The target is an SCP2 domain-containing protein from Desulfuromonadia, and the binder is a nanobody. Residues are numbered sequentially along each chain as shown.

Target sequence: MVEKIFATLEQHYQPGCVNEPVTFYFSIGAVKRTVFLQKDACRVELGRTVAEADCVCKMEENFFLKIWNDGYRPGLKDFLSGAIKSNDPQRLKLFLAAFGKGE

Starting nanobody: QVQLVESGGGLVQSGDSLRLSCTASGRTDLIDLMGWYRQAPGKRRELVADILRSGTIIYADSVKGRFTISRDNTKDTVYLQMNSLKPEDTAVYYCNADLRGSTDDYWGKGTQVTVSS

Structure prediction before any mutation:
Amino acid sequence: MVEKIFATLEQHYQPGCVNEPVTFYFSIGAVKRTVFLQKDACRVELGRTVAEADCVCKMEENFFLKIWNDGYRPGLKDFLSGAIKSNDPQRLKLFLAAFGKGE
Amino acid sequence: QVQLVESGGGLVQSGDSLRLSCTASGRTDLIDLMGWYRQAPGKRRELVADILRSGTIIYADSVKGRFTISRDNTKDTVYLQMNSLKPEDTAVYYCNADLRGSTDDYWGKGTQVTVSS
């Protein structure tokens, strides 16, 4: 399920969501993906392909699917409990908006 | 937490081979992937090769066909066999581990590889 979402991610990118390149590293259960967002393009690579992604997001597969499929948005309790870990939760919101998963 | 210790770097000539090793200790049960990055002077640290817990292997395009990453799970050790070395492979090579449940990465101190023409 998560693998399929990332396999088709490039096709659903909404250009213009970023002015400068932004890199994401997602670790979602066993699924590891590096995503590059540029003004007019999105690229997804298998695994971790950059030393210092701008945003790192780590969670279990079920939690990601709640966000992606069900519209759940992480709150303070989720970060405190460790259900999701990120160095930049605001960039996760940007990522979701870039693929039509904004509020 | 994990600690990573690299070895095997050195000075070689173009066309030679080297084998790097990286041994992990500590909470190695949390490692989801290990791999090698390299950094040449004045450049960003770049991926060389990763090996995921699943066994999936990822290479940078610049090293495909010349470098081979492998893993010995009984020793928590990852190897990088570097064949057909070129001057542009000159860099400090860093072992990296990505741990489940941590947004921080774990790095070794690095080992110098220098390839003369």

Nothing here was tested at the bench: the structures and every effect on binding are a model's predictions.

## Candidate 1: Thr56, Leu99 and Ser102

Thr56→Phe/Leu99→Gln/Ser102→Asp changed one CDR2 residue and two in CDR3. The candidate was predicted to bind more weakly than the starting design, which remained the current lead. In that lead, Thr56 only grazed the target's Leu46, while Leu99 and Ser102 each made a hydrogen bond from the backbone to the target's Lys58. The model found no reliable placement for the altered binder, so its new contacts can't be read, and the loss can't be assigned to any one replacement.

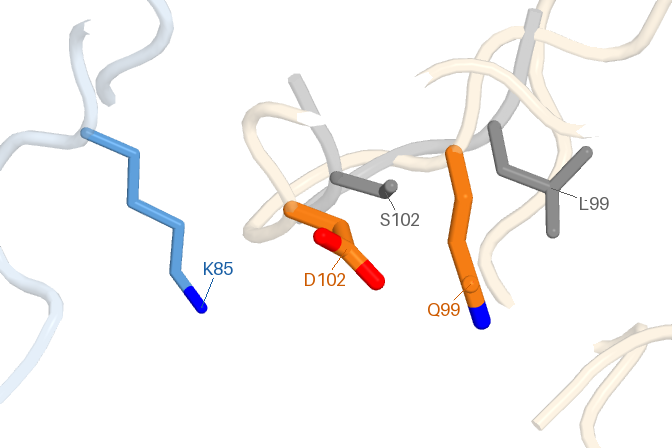
Leu99→Gln and Ser102→Asp, with the old side chains in gray, the new ones in orange and the target's Lys85 in blue. Here and below, any dashes link polar atoms that lie close in one sampled model; some don't hold up in repeat predictions, and the text doesn't count them.

## Candidate 2: Ile57 and Asp98

Ile57→Leu/Asp98→Glu paired a CDR2 change with one in CDR3. It ranked lower, and the lead was kept. Ile57 had no lasting contact with the target. Asp98 had several: a salt bridge with Lys58, plus a hydrogen bond to and packing against Tyr25. Glutamate keeps the negative charge but is longer, so it may fit less well between those two partners. That is only an inference, since the model gave no dependable pose and Ile57 changed too.

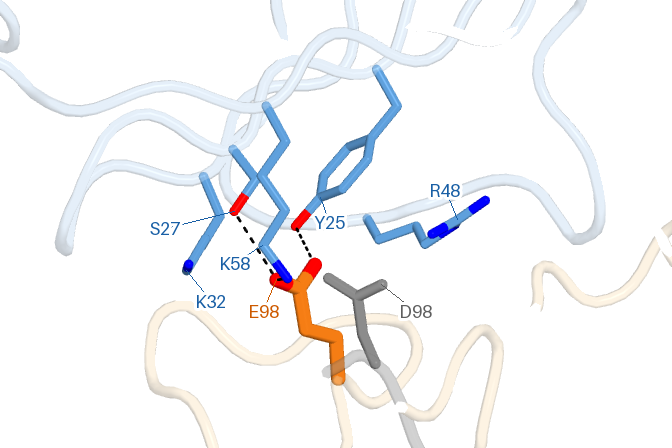
Asp98→Glu, shown with the target's Tyr25, Ser27, Lys32, Arg48 and Lys58.

## Candidate 3: Ser102

Ser102→Tyr was a single CDR3 replacement, and it was predicted to be harmless: it ranked about level with the lead, which was not replaced. Before and after, residue 102 made a hydrogen bond from its backbone to the target's Lys58. Because the side chain does not make that bond, it can probably change from small to large without disturbing it.

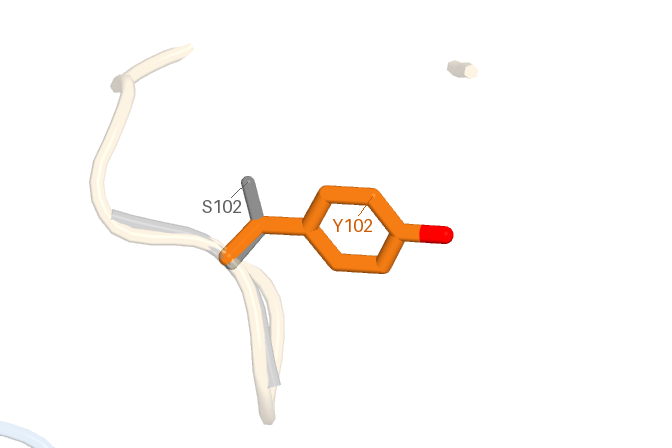
Ser102→Tyr, with no target residue close enough to be drawn.

## Candidate 4: Leu33 and Leu52

Leu33→Met/Leu52→Arg altered CDR1 and CDR2 together. The result was a predicted loss, and the lead stayed in place. Leu52 had packed against the target's Lys32; Arg52 lay against Ala30 instead, in a shifted pose. Met33 made only slight contact with Lys32. Elsewhere, the binder's Tyr37 gave up its hydrogen bond to the backbone of Val50, and Asp32 no longer packed on Lys32. A likely factor is that arginine brings positive charge to a patch already rich in it, although Met33 may have contributed.

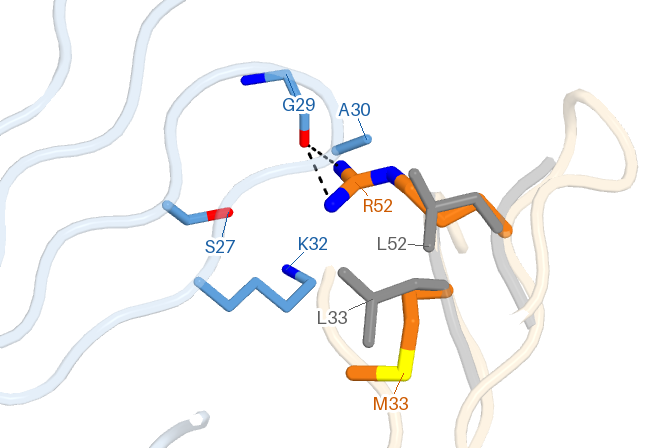
Leu33→Met and Leu52→Arg, with the old binder laid onto the new pose, near the target's Ser27, Gly29, Ala30 and Lys32.

## Candidate 5: Asp32, Asp50 and Thr103

Asp32→Asn/Asp50→Glu/Thr103→Arg touched all three CDRs. It was predicted to be strongly damaging, so the lead did not change. Asp32 had formed a salt bridge with the target's Lys32, Asp50 had brushed Arg48, and Thr103 had packed against Val56, Lys85 and Ser86. No trustworthy pose emerged for the candidate. Asn32 gives up a negative charge facing a lysine, while Arg103 adds a positive one beside another, and either could plausibly hurt.

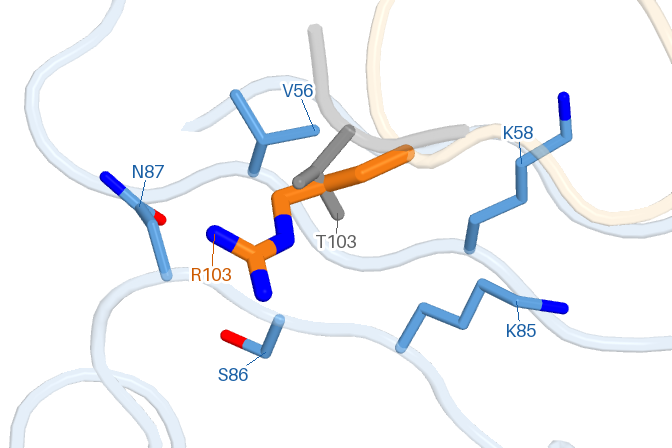
Thr103→Arg, shown with the target's Val56, Lys58, Lys85, Ser86 and Asn87.

## Candidate 6: Asp105

Asp105→Leu was a lone CDR3 replacement. It was predicted to be advantageous and became the current lead. Asp105 had formed a salt bridge with the target's Arg48; Leu105 gave that up and packed against Glu52. The contact list alone would not have forecast a gain. One inference is that a nonpolar side chain suits this spot better than a charged one.

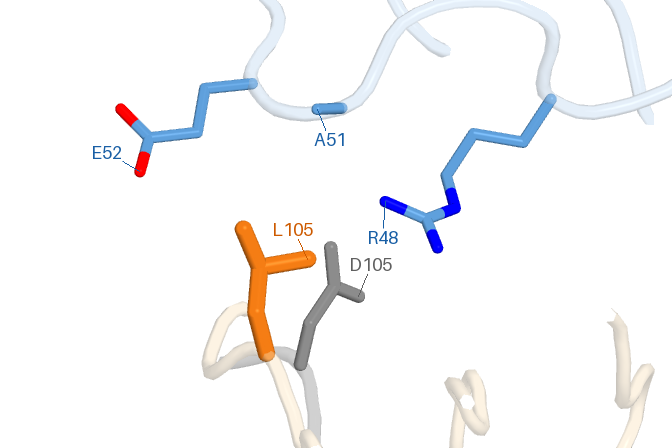
Asp105→Leu, shown with the target's Arg48, Ala51 and Glu52.

## Candidate 7: Ile58, Asn96 and Asp98

Ile58→Gln/Asn96→Tyr/Asp98→Tyr combined one CDR2 replacement with two in CDR3. The model ranked it far lower, and the Leu105 design stayed in front. Ile58 had packed on the target's Leu46, Asn96 had hydrogen-bonded to Arg48, and Asp98 had held Lys58 and Tyr25. The candidate's pose was too uncertain to show what replaced them. The lost negative charge opposite Lys58 is a reasonable suspect, but the three changes were not separated.

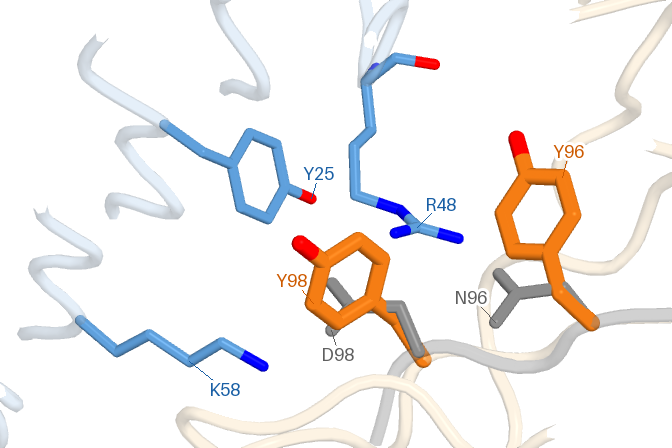
Asn96→Tyr and Asp98→Tyr, with the variant laid onto the earlier design's pose, near the target's Tyr25, Arg48 and Lys58.

## Candidate 8: Asp32, Asp50 and Thr103

Asp32→Tyr/Asp50→Glu/Thr103→Trp was predicted to bind much more weakly, leaving the lead untouched. The contacts at stake were Asp32's salt bridge with the target's Lys32, Asp50's slight touch on Arg48, and Thr103's packing on Val56, Lys85 and Ser86. Again the model settled on no convincing pose. Tyrosine has no negative charge to offer Lys32, which may explain part of the loss; the much larger Trp103 may matter as well.

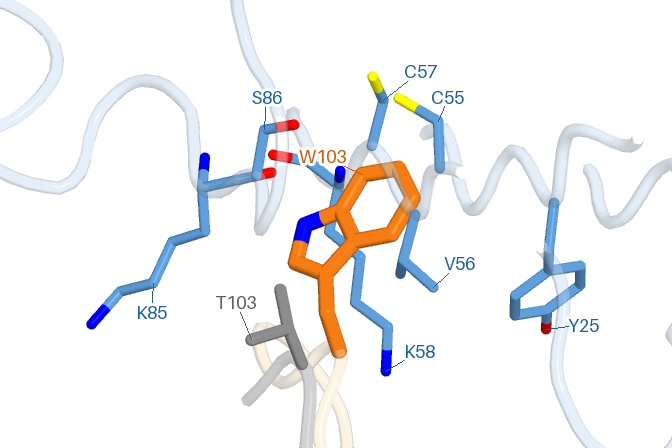
Thr103→Trp, with the variant laid onto the earlier design's pose, near the target's Tyr25, Cys55, Val56, Cys57, Lys58, Lys85 and Ser86.

## Candidate 9: Asp50, Leu52 and Asp98

Asp50→Asn/Leu52→Gln/Asp98→Val made two replacements in CDR2 and one in CDR3. A large predicted loss followed, and the lead was retained. Asp50 had little contact to lose, Leu52 had packed on the target's Lys32, and Asp98 had bridged to Lys58 and contacted Tyr25. The new pose could not be trusted. Two negative charges disappeared from a binder facing several lysines and arginines, a plausible cause that this combination cannot prove.

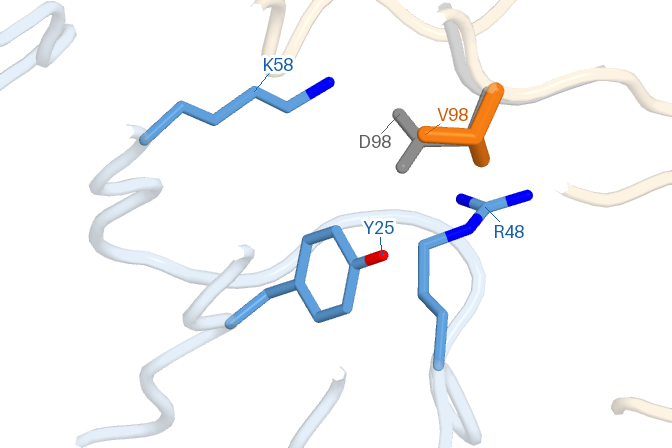
Asp98→Val, with the variant laid onto the earlier design's pose, near the target's Tyr25, Arg48 and Lys58.

## Candidate 10: Leu52

Leu52→Trp was tried alone in CDR2. It was predicted to be very harmful, so Leu52 was kept. The tryptophan packed on the target's Ala30 rather than Lys32, and the whole pose shifted. Asp32 lost its salt bridge with Lys32, and Tyr37 lost its hydrogen bond to the backbone of Val50. The binder's Arg44 gained a salt bridge with the target's Glu45 but also sat near the like-charged Arg43. Losing the Asp32 charge pair probably cost more than the new contacts returned.

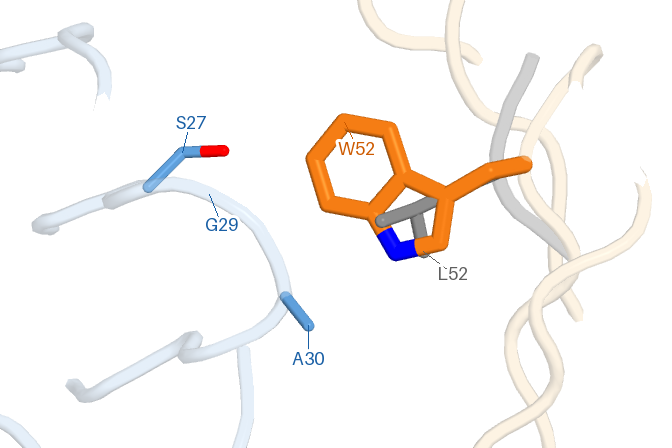
Leu52→Trp, with the old binder laid onto the new pose, near the target's Ser27, Gly29 and Ala30.

## Candidate 11: Leu99 and Leu105

Leu99→Ala/Leu105→Ile changed two CDR3 leucines. It ranked lower than the lead, which was kept. Ala99 preserved the backbone hydrogen bond to the target's Lys58, while Ile105 packed on Arg48 instead of Glu52. These contacts do not explain the loss, and neither replacement was tested alone.

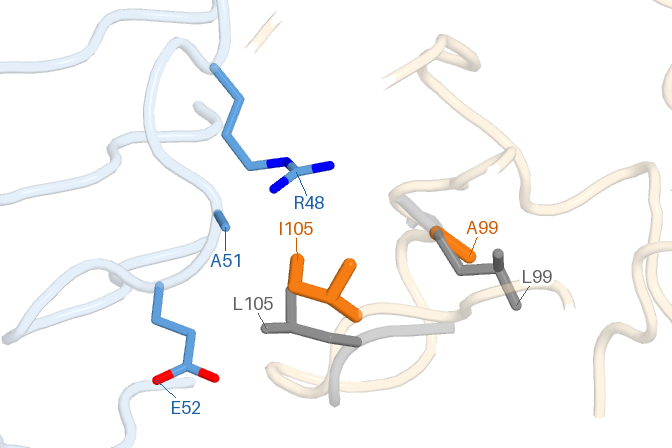
Leu99→Ala and Leu105→Ile, shown with the target's Arg48, Ala51 and Glu52.

## Candidate 12: Leu52

Leu52→Val was a single CDR2 replacement and was predicted to be tolerated, with no real change in rank. The lead kept its leucine. Val52 still packed on the target's Lys32, though Asp32 no longer packed there and Asp98 no longer packed on Tyr25. Valine is smaller but equally nonpolar, which may be why the swap made so little difference.

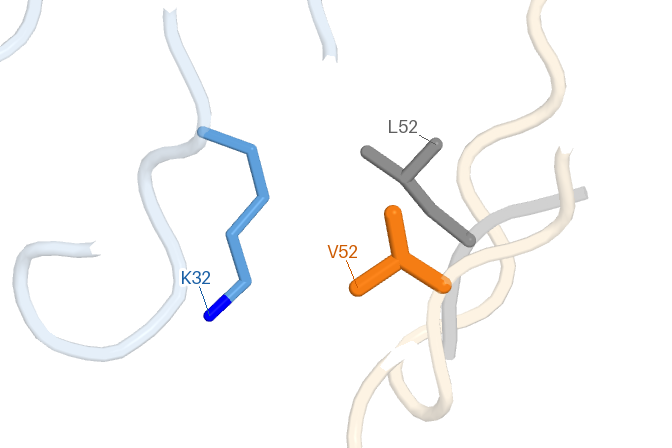
Leu52→Val, shown with the target's Lys32.

## Candidate 13: Leu33 and Thr103

Leu33→Val/Thr103→Val joined a CDR1 change to one in CDR3. It was predicted to bind far more tightly and became the current lead. Leu33 had only brushed the target's Tyr25 and Arg48; Val33 packed on Arg48. Val103 kept the packing on Val56 and Ser86 and exchanged Lys85 for Asn87. The pose shifted, moving Tyr37 from Val50 to Gly47. Nonpolar valine may suit the surface around Val56 better than threonine, but the two replacements were never separated.

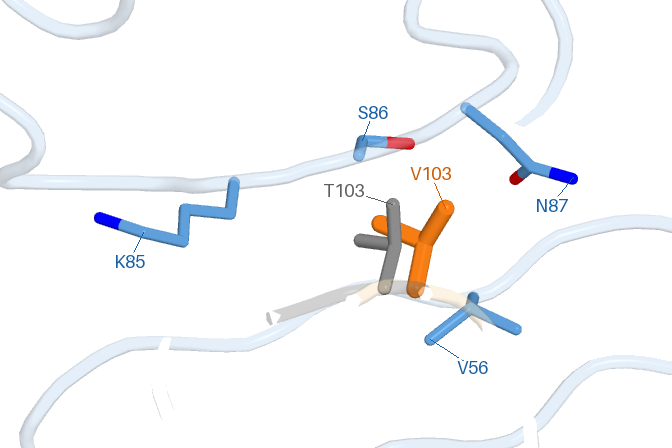
Thr103→Val, shown with the target's Val56, Lys85, Ser86 and Asn87.

## Candidate 14: Ile58 and Gly101

Ile58→Val/Gly101→Arg paired CDR2 with CDR3. It was predicted to be damaging, and the valine pair at 33 and 103 stayed in the lead. Yet the contacts looked richer. Val58 packed on the target's Leu46, where Ile58 had lacked a lasting contact in this lead, and Arg101 formed a salt bridge with Glu60 and a hydrogen bond to the backbone of Gly82. Tyr37 returned to Val50 and Ala51. The contacts do not account for the loss.

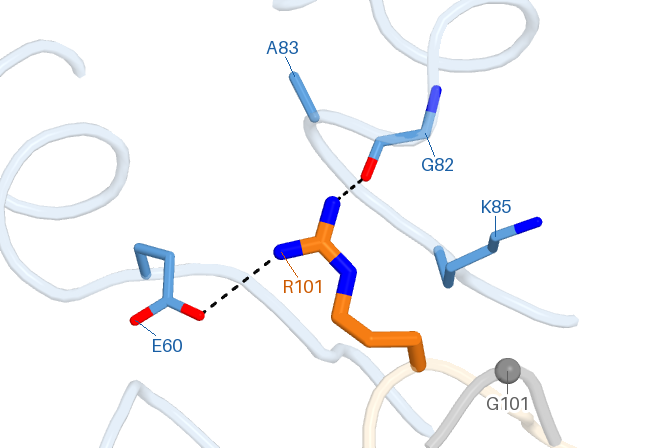
Gly101→Arg, shown with the target's Glu60, Gly82, Ala83 and Lys85.

## Candidate 15: Leu52 and Ile58

Leu52→Ile/Ile58→Val swapped nonpolar residues for nonpolar ones within CDR2. The candidate ranked lower, and the lead was unchanged. In this lead Leu52 had packed on the target's Ala30; Ile52 moved to Lys32, and Val58 packed on Leu46. Tyr37 also regained its hydrogen bond to the backbone of Val50. On paper these are good contacts, so the reason for the loss remains unclear.

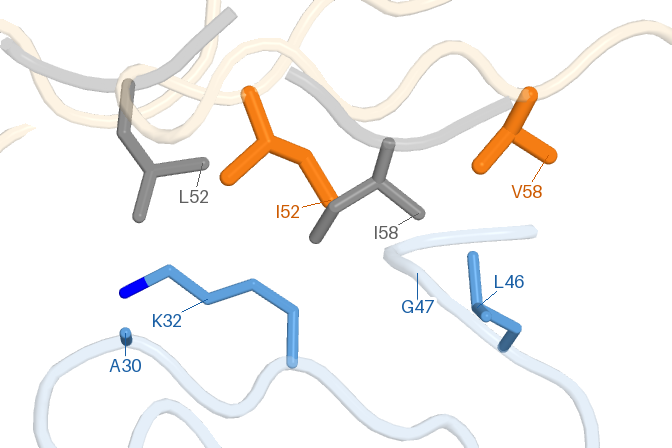
Leu52→Ile and Ile58→Val, shown with the target's Ala30, Lys32, Leu46 and Gly47.

## Candidate 16: Val33 and Met34

Val33→Trp/Met34→Lys changed neighbors in CDR1. The prediction was a severe loss, and the lead held. Trp33 packed on the target's Lys32 instead of Arg48. Met34 had touched Arg48 lightly, whereas Lys34 made no stable contact. Ile58 gained packing on Leu46, but Tyr37 lost its hydrogen bond to Arg48. Adding a lysine close to an arginine is probably unfavorable, though the bulky Trp33 could share the blame.

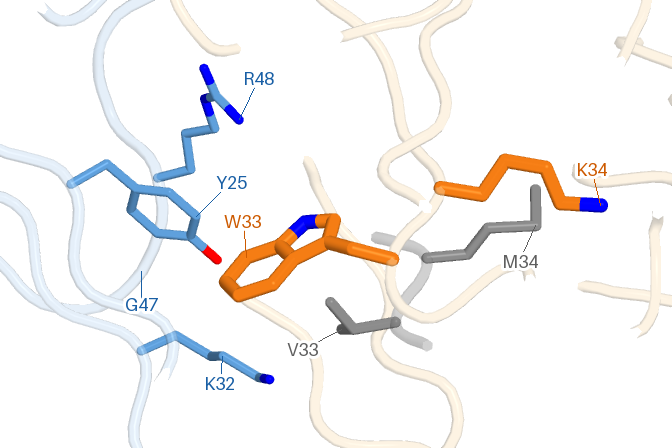
Val33→Trp and Met34→Lys, shown with the target's Tyr25, Lys32, Gly47 and Arg48.

## Candidate 17: Met34, Leu52 and Asn96

Met34→Ile/Leu52→Trp/Asn96→Ile spanned all three CDRs. It brought a predicted gain and became the current lead. Trp52 now packed on the target's Lys32, Leu46 and Gly47, where Leu52 had met only Ala30. Ile34 made no stable contact, and Ile96 gave up Asn96's hydrogen bond to Arg48. The pose shifted, and Tyr37 recovered its contacts with Val50 and Ala51. Broad, aromatic Trp52 may cover more of the surface here, but its partners could also have helped.

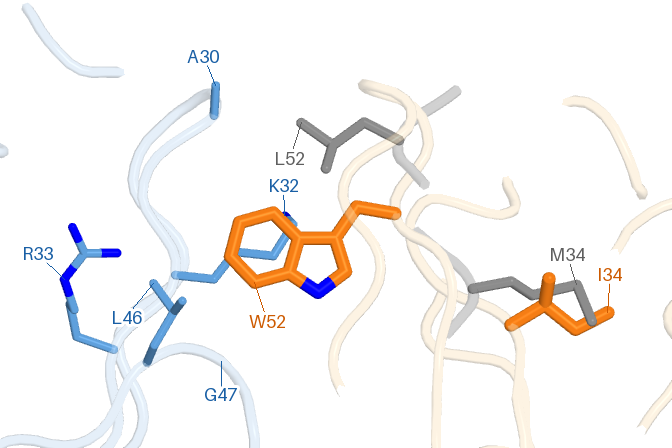
Met34→Ile and Leu52→Trp, shown with the target's Ala30, Lys32, Arg33, Leu46 and Gly47.

## Candidate 18: Trp52, Leu99 and Val103

Trp52→Met/Leu99→Asp/Val103→Gln was predicted to be very harmful, so the lead kept all three residues. Met52 still packed on the target's Lys32 but lost Leu46 and Gly47. Asp99 and Gln103 retained their backbone hydrogen bonds, to Lys58 and Arg48 respectively, though Gln103 lost its packing on Lys85. Less nonpolar coverage is a likely contributor; the share of each replacement is unknown.

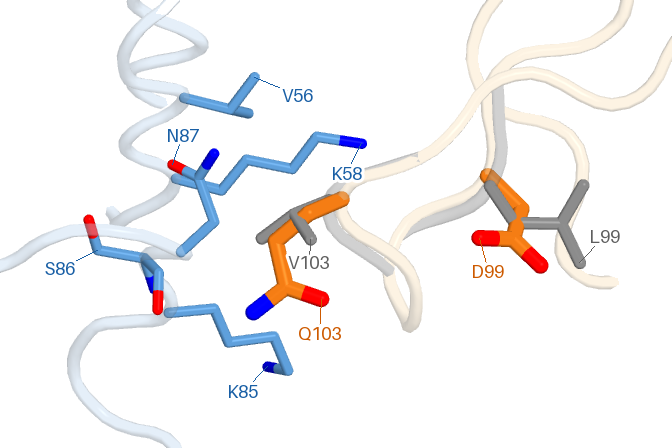
Leu99→Asp and Val103→Gln, shown with the target's Val56, Lys58, Lys85, Ser86 and Asn87.

## Candidate 19: Asp32

Asp32→His was a single CDR1 replacement, and it ranked far lower than the lead, which kept its aspartate. The salt bridge with the target's Lys32 gave way to a faint touch. Histidine is neutral or positively charged, so it cannot supply the negative charge that lysine pairs with.

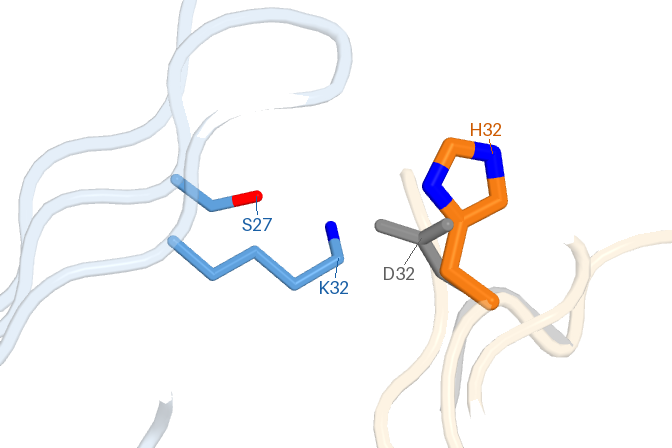
Asp32→His, shown with the target's Ser27 and Lys32.

## The best design

Candidate 17 finished as the overall best, predicted to bind far more tightly than the starting nanobody. It carries Leu33→Val, Met34→Ile, Leu52→Trp, Asn96→Ile, Thr103→Val and Asp105→Leu.

Final nanobody: QVQLVESGGGLVQSGDSLRLSCTASGRTDLIDVIGWYRQAPGKRRELVADIWRSGTIIYADSVKGRFTISRDNTKDTVYLQMNSLKPEDTAVYYCIADLRGSVDLYWGKGTQVTVSS

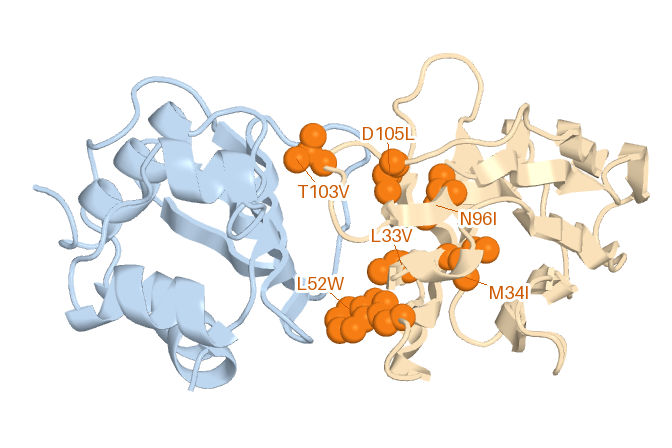
The whole final complex, with the target in pale blue, the binder in pale orange and the side chains that differ from the start as orange spheres.

## What this target wants from a binder

The predictions favor negative charge in two places. Asp32 faces the target's Lys32, and the histidine swap alone was enough for a large predicted loss. Asp98 faces Lys58, and in the final model Arg48 too; every replacement there ranked lower, but always alongside other changes.

Between these charges, the predictions favor nonpolar side chains. Leucine beat aspartate at 105 on its own. Valine at 33 and 103 arrived as a successful pair, while arginine, tryptophan and glutamine at 103 all appeared in losing combinations. Position 52 depends on its surroundings: tryptophan failed alone in an earlier lead but succeeded later with Ile34 and Ile96, when it reached Lys32, Leu46 and Gly47.

The backbone at 99 and 102 holds Lys58, and the side chain at 102 can apparently vary, since tyrosine was harmless. Framework residues Tyr37, Leu47 and Trp107 complete the modelled interface and were never changed.

What to avoid is extra positive charge facing this lysine- and arginine-rich surface: every candidate that added arginine or lysine ranked lower, though never as a lone change. Nor should contacts simply be counted, because some candidates gained plausible ones and still fell behind.